Researcher: The target is the OCT domain of the GTPase Obg from Deinococcus geothermalis. Its site spans helices, strands and neighbouring loops, and the binder is an antibody Fv.

Target: PEEVREEPLTLTFREDAPEKPGEAPERVWEVHGGGFEARIVRFARHLEDAAEYLSNLFKRQGLYNALKRAGAREGDTVEIGSFRFEYYA

Starting design: VH: QVQLVQSGAEVKKPGASVKVSCKASGYTFTDHKMHWVRQAPGQGLEWMGYINPRTGKTKYNEKFKGKATMTSDTSASTAYMELSSLRSDDTAVYYCAREAWLLFVGAYWGQGTTVTVSS VL: DIVMTQSPSTLSASVGDRVTITCKASQSVKTYLAWYQQKPGKAPKLLISDASTLQSGVPSRFSGSGSGTEFTLTISSLQPDDFATYFCQQYDKAPRTFGQGTKLEIK

Here is the predicted structure of the unmutated complex.
Amino acid sequence: PEEVREEPLTLTFREDAPEKPGEAPERVWEVHGGGFEARIVRFARHLEDAAEYLSNLFKRQGLYNALKRAGAREGDTVEIGSFRFEYYA
Amino acid sequence: QVQLVQSGAEVKKPGASVKVSCKASGYTFTDHKMHWVRQAPGQGLEWMGYINPRTGKTKYNEKFKGKATMTSDTSASTAYMELSSLRSDDTAVYYCAREAWLLFVGAYWGQGTTVTVSS
Amino acid sequence: DIVMTQSPSTLSASVGDRVTITCKASQSVKTYLAWYQQKPGKAPKLLISDASTLQSGVPSRFSGSGSGTEFTLTISSLQPDDFATYFCQQYDKAPRTFGQGTKLEIK
């Protein structure tokens, strides 16, 4: 396994305009550092086959706990570089 | 090993309804949204919406609200799409497709279900 | 809705040709753009995700480029297996929308 570069994990929160008037804003968490983008890029050609593996790996490496501690709610979007998924605790 | 197997072709009269099934295997059914895409004869692909099997929550393309109803049965690892009040312009091939990590219609598609509405 | 417009609608080409298919979005979709190949009677096959990421098992003669509103799919040396219809699809915002398709025909 590749050794992950140990830059500090940083989470940035933003709200994007909703797709329709009257809907709640889209809640987005930007993930920086912690080696998470590098791991997604490594599997970019196989993301559909690697998705469960990566999700479990990110849980073990504390990403989901960090998001929860920062205030993430179920259904919030998580962005890591150009990649997105929904947060579920 | 991911596999999506859809129900067989249907021939219906205008005004009827049809329920298309999509049975999933080879992955944890509740971990991925299931999308539905239609393709009218000789035409392009048209995204209809998705269901999140974990929560039952749906998102519909506005064009298909009131026409399509998407449901799932987690115990059977099966997604369903019901089309109501069928008209001849509902004639199409209907595909299910598993959402990829990036929230796009991904690489795993069902074989398609042809629905023919003849009047 | 984000409208995806492909050009050309039909393209006639010969084996060995370099072909380029263009997909234009009515507003920026960043890099959230996929390319699919579809043959008659079959489901679409994913070729490229994230505008330029070639999927495993797809021949290296396929490439994608672009960001924002303009994207291209290029086949560097057309092979007999490549005669099919090609669709782009944006996945930045709902509703997810496809281009109308480009039919690539043998000349």

Modeller: The structures and binding effects are computed estimates that only experiments could confirm. Binder residues carry HC or LC, for heavy or light chain, and unlabelled residues are the target's. Numbering is sequential along each chain.

Researcher: Which binds more tightly, the starting design or a variant with HC Phe104Arg and LC Ala94Pro?

Modeller: The variant, by prediction, so it becomes the running best. HC Phe104 has no stable contact, whereas the arginine lies against Arg84 despite their like charges. Proline lacks a backbone NH, and LC Pro94 trades a backbone hydrogen bond to Glu19 for packing. Neither replacement can be credited alone.

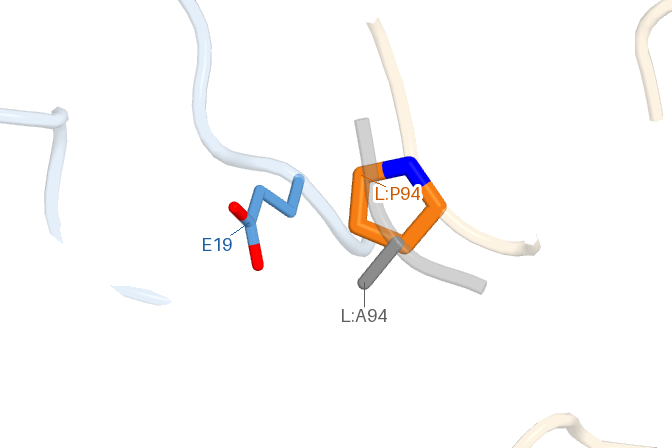
LC Ala94Pro beside Glu19, with the old side chain gray, the new one orange and the target blue. In every panel, a dashed line is a polar contact in that particular model; a bond that most other predictions lack is treated as absent in the text.

Researcher: With HC Trp101Phe, LC Tyr32Asn and LC Pro94Ala, does it hold on as well?

Modeller: No, its predicted hold is weaker. HC Phe101 keeps tryptophan's contacts with Ala51, Leu54, Ser55, Phe58 and Phe85, and LC Ala94 regains its bond to Glu19. The shorter LC Asn32 loses tyrosine's packing and hydrogen bond at Ser82, a plausible cost.

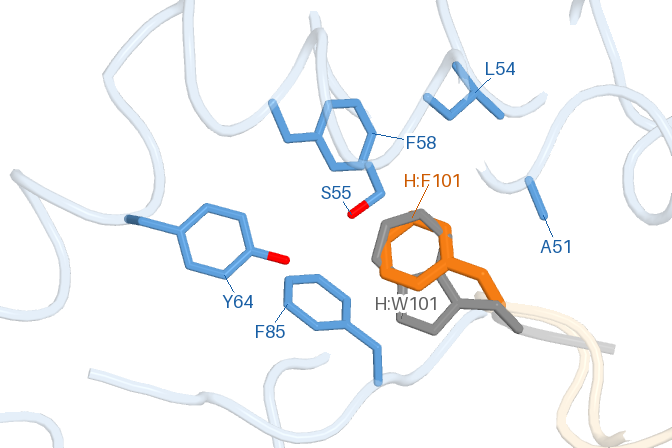
HC Trp101Phe among Ala51, Leu54, Ser55, Phe58 and Phe85.

Researcher: In which direction do HC Ala100Asn and HC Leu102Trp push binding?

Modeller: Sharply downward in the prediction. HC Ala100 rests against Glu48, while HC Leu102 fits against Ile40, Phe83 and Phe85 and bonds backbone to backbone with Arg84. The larger replacements may not fit, but the variant cannot be placed reliably.

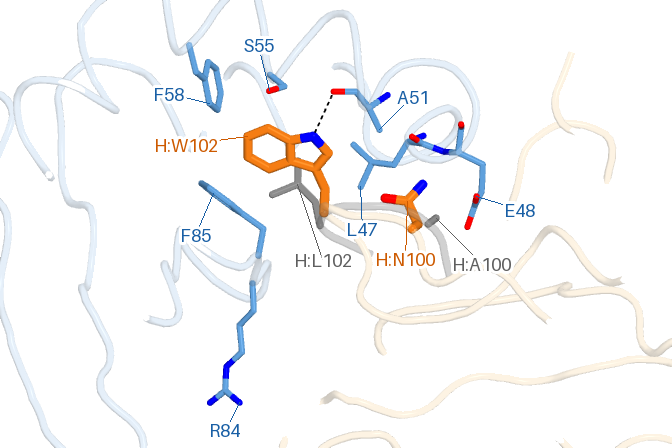
HC Ala100Asn and HC Leu102Trp with Glu48, Phe58, Arg84 and Phe85.

Researcher: Do HC Trp101Phe and LC Tyr32His weaken or strengthen binding?

Modeller: They weaken modelled binding. HC Phe101 again keeps the same partners. LC His32 retains the hydrogen bond to Ser82's backbone but loses the packing, and the salt bridge from HC Lys59 to Glu19 disappears. Either loss could matter.

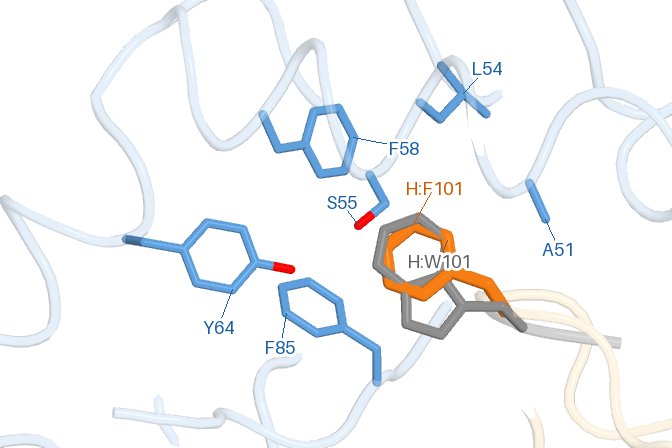
HC Trp101Phe with Ala51, Leu54, Phe58 and Phe85.

Researcher: Do HC Lys33His and HC Arg98His weaken the interaction?

Modeller: Yes, the predicted loss is large. HC Lys33's salt bridge to Glu86 becomes a hydrogen bond with packing, and HC Arg98's bridge to Glu48 vanishes. Histidine, shorter and mostly neutral, probably complements these acids poorly.

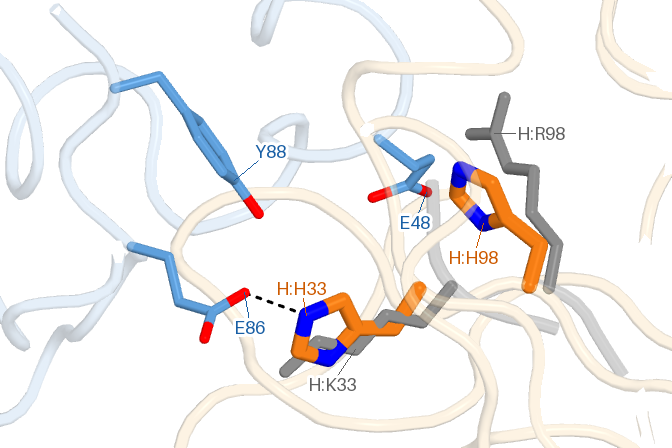
HC Lys33His and HC Arg98His with Glu48, Glu86 and Tyr88.

Researcher: Compare a variant carrying HC Trp101Val, HC Leu102Asp and LC Gln55Leu with the running best. Which binds more tightly?

Modeller: The running best, by a wide computed margin. The variant's placement is too uncertain to assign contacts. LC Gln55 only grazes Ala44 and Arg45, so the likelier trouble is removing a ring and introducing charge at the hydrophobic patch around Phe58 and Phe85.

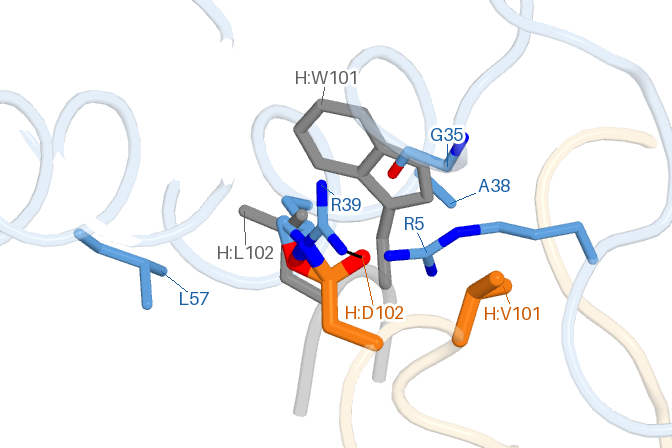
HC Trp101Val and HC Leu102Asp with Arg5, Ala38, Arg39 and Leu57, the old binder overlaid on the new pose.

Researcher: Does it hold on as well with HC Thr55Ser and HC Arg104Phe?

Modeller: No, it is predicted to hold less well. Lacking threonine's methyl, HC Ser55 loses touch with Tyr88. HC Phe104 removes the like-charge pairing and lies against Arg84 and Phe85, but salt bridges to Glu19 and Glu48 are lost elsewhere.

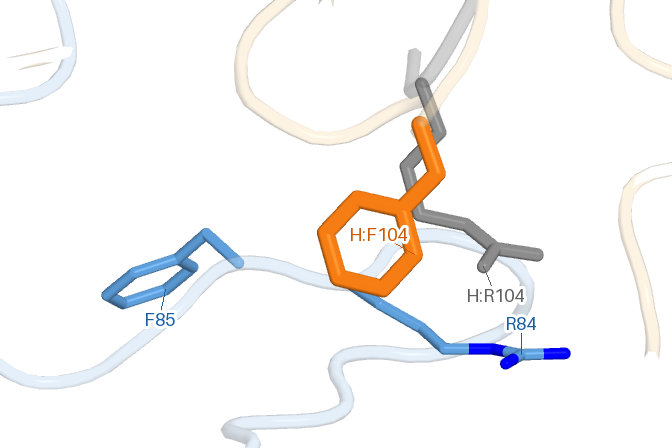
HC Arg104Phe beside Arg84 and Phe85.

Researcher: Which way do HC Trp101Tyr and HC Arg104Trp move binding?

Modeller: Predicted binding stays about level, so the running best stands. HC Tyr101 keeps Ala51 and Leu54, trading contact with Phe58 and Phe85 for hydrogen bonds to Glu48 and Ser55. HC Trp104 meets Thr77 and Arg84 without arginine's charge. Gains and losses may cancel.

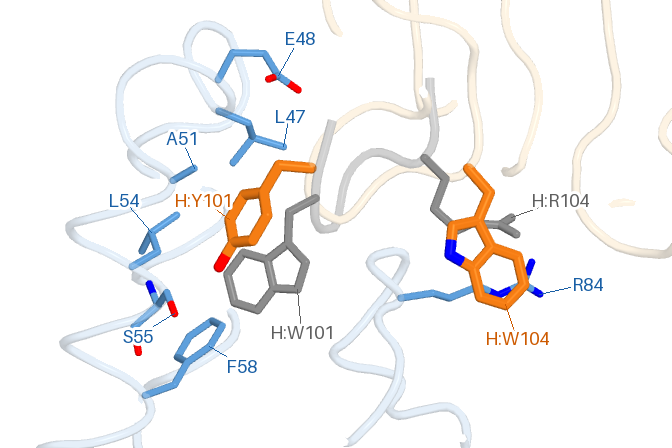
HC Trp101Tyr and HC Arg104Trp with Glu48, Ala51, Leu54, Ser55 and Arg84.

Researcher: Do HC Gly106Phe, LC Tyr32Lys and LC Pro94Ala strengthen or weaken binding?

Modeller: They greatly weaken predicted binding, leaving no trustworthy pose. HC Gly106 just brushes Glu48 and may lack room for a ring. LC Lys32 replaces Ser82's aromatic partner with a charge that Arg84 could repel. Alanine, replacing LC Pro94 beside Glu19, seems less suspect because the starting design accommodates it.

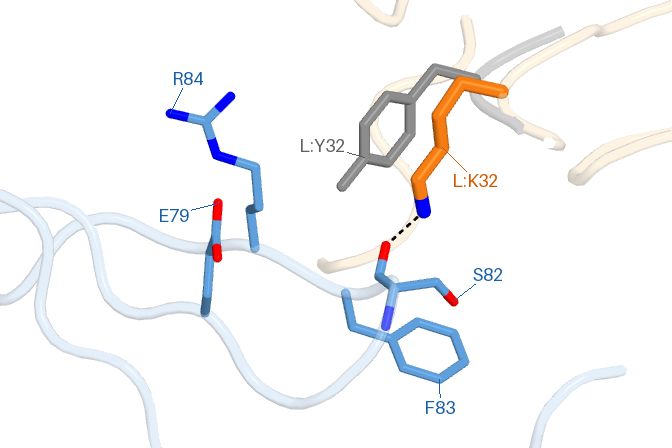
LC Tyr32Lys with Glu79, Ser82, Phe83 and Arg84.

Researcher: Do HC Trp101Phe, LC Tyr32His and LC Thr53Ile weaken the interaction?

Modeller: No, the modelled interaction tightens, and all three carry forward. HC Phe101 loses Leu54, and LC His32 keeps only its hydrogen bond at Ser82. That pair fares worse by itself, so LC Thr53Ile makes the difference here. Isoleucine keeps threonine's contact with Ala44 and reaches Phe83, plausibly extending the hydrophobic interface.

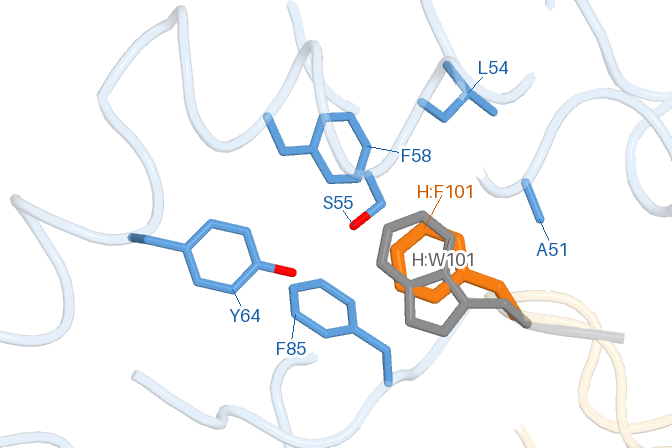
HC Trp101Phe with Ala51, Ser55, Phe58 and Phe85.

Researcher: Which binds more tightly, this running best or its variant with HC Thr55Ser, HC Phe101Trp and HC Arg104Phe?

Modeller: The running best is expected to. HC Trp101 regains Leu54 and HC Phe104 adds Phe85, but HC Ser55 leaves Tyr88, and HC Asn52 loses hydrogen bonds to Glu86 and Tyr88. The extra packing apparently does not compensate.

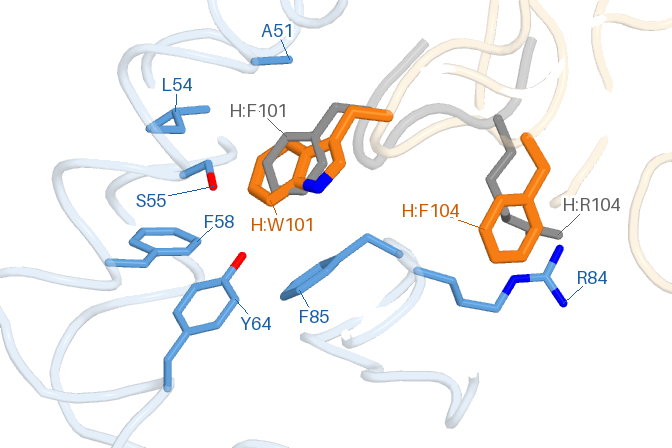
HC Phe101Trp and HC Arg104Phe with Leu54, Phe58, Arg84 and Phe85.

Researcher: With HC Arg104Phe and LC Ile53Thr, does it still hold on as well?

Modeller: Yes, about as well by prediction, and neither is kept. LC Thr53 exchanges Phe83 for Arg45, while HC Phe104 adds Phe85 and sheds the charge beside Arg84. These may offset each other, so isoleucine is not needed in every background.

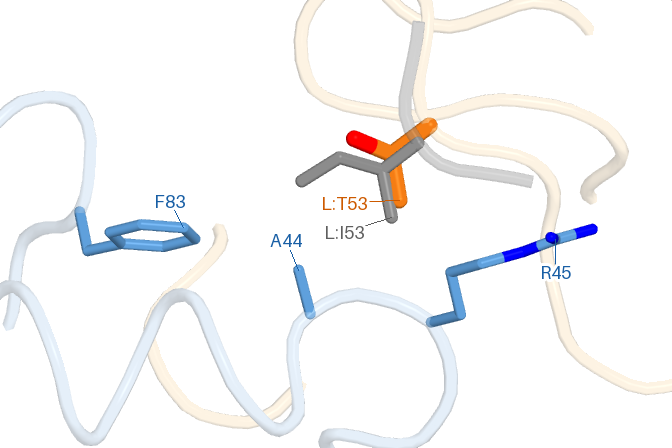
LC Ile53Thr beside Ala44, Arg45 and Phe83.

Researcher: In which direction do HC His32Tyr and LC Leu33Val push binding?

Modeller: Upward in the prediction, giving a new running best. Their own contacts do not explain it: HC position 32 only skims Ala51 either way, and LC position 33 has no lasting contact. The effect may be indirect, since HC Arg104 gains a salt bridge to Glu26 and a hydrogen bond to Thr77. HC Phe101 also bonds to Glu48 through its backbone, while leaving Ser55 and Phe85.

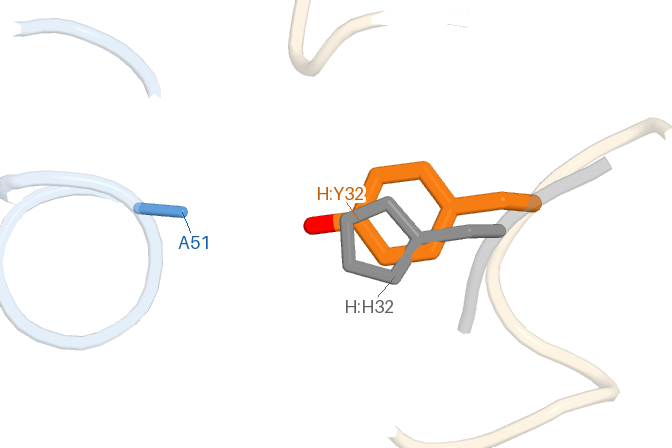
HC His32Tyr near Ala51.

Researcher: Do HC Arg104Phe, LC His32Tyr and LC Pro94Ala weaken or strengthen binding?

Modeller: Neither; computed binding is steady, and the running best stays. HC Phe104 gives up Glu26 and Thr77 but still touches Arg84. In possible compensation, LC Tyr32 sits more fully against Ser82 and Arg84, and LC Ala94 restores its backbone bond to Glu19.

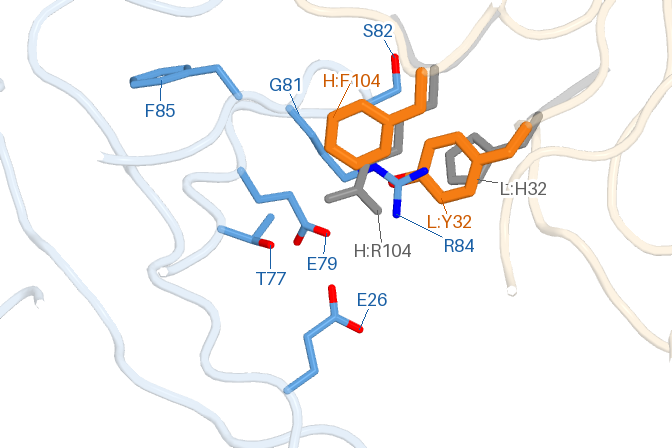
HC Arg104Phe and LC His32Tyr with Glu26, Thr77, Ser82 and Arg84.

Researcher: Do HC Arg54Trp and LC Leu54Asp weaken the interaction?

Modeller: Yes, this trial is predicted to weaken it. HC Trp54 meets Tyr88 as arginine does, and LC Asp54 turns packing against Arg45 into a salt bridge. That bridge may not repay the cost of shedding water, and HC Asn52 loses its bond to Glu86, but the cause is not isolated.

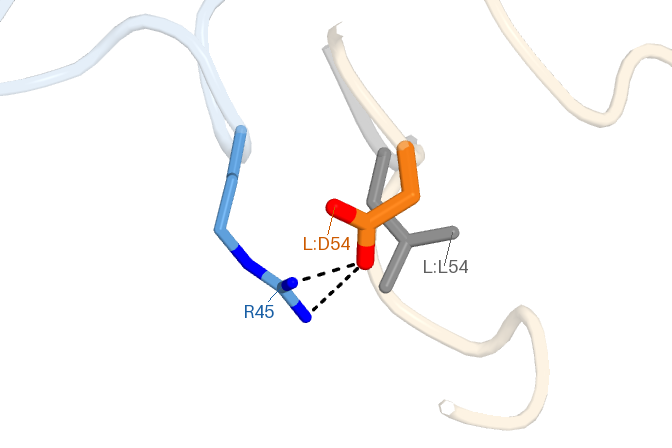
LC Leu54Asp beside Arg45.

Researcher: Which design is best overall?

Modeller: The one carrying HC His32Tyr, HC Trp101Phe, HC Phe104Arg, LC Tyr32His, LC Leu33Val, LC Thr53Ile and LC Ala94Pro. Its interface is confidently modelled, and its predicted binding is far better than the starting design's.

Its sequence: VH: QVQLVQSGAEVKKPGASVKVSCKASGYTFTDYKMHWVRQAPGQGLEWMGYINPRTGKTKYNEKFKGKATMTSDTSASTAYMELSSLRSDDTAVYYCAREAFLLRVGAYWGQGTTVTVSS VL: DIVMTQSPSTLSASVGDRVTITCKASQSVKTHVAWYQQKPGKAPKLLISDASILQSGVPSRFSGSGSGTEFTLTISSLQPDDFATYFCQQYDKPPRTFGQGTKLEIK

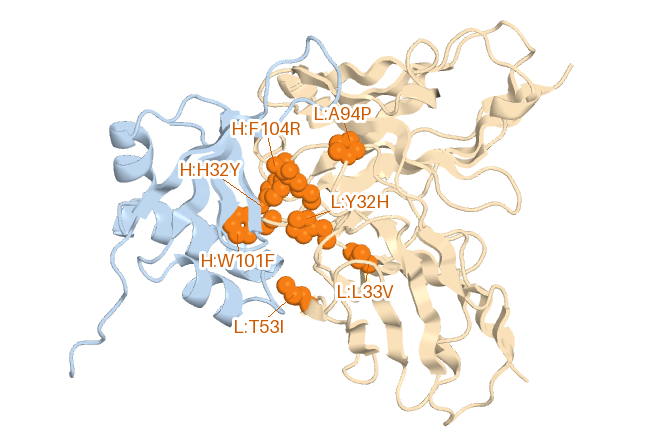
The whole final complex, with the target pale blue, the binder pale orange and side chains that differ from the start as orange spheres.

Researcher: What does this target want from a binder?

Modeller: The predictions favor a hydrophobic centre: an aromatic at HC position 101 against Ala51 and Leu54, HC Leu102 among Ile40, Phe58, Phe83 and Phe85, and, in some backgrounds, LC Ile53 reaching Phe83. Around it, they favor the positive HC Lys33 and HC Arg98 facing Glu86 and Glu48, with HC Asn52 and HC Thr55 near Tyr88. Depending on accompanying replacements, HC position 104 accepts arginine or an aromatic, LC position 32 tyrosine or histidine, and LC position 94 proline or alanine.

They disfavor bulk at HC positions 100 and 106, tryptophan or aspartate at HC position 102, serine at HC position 55, and histidines in place of those salt-bridging residues. Each warning rests on combined replacements, so individual blame remains an inference.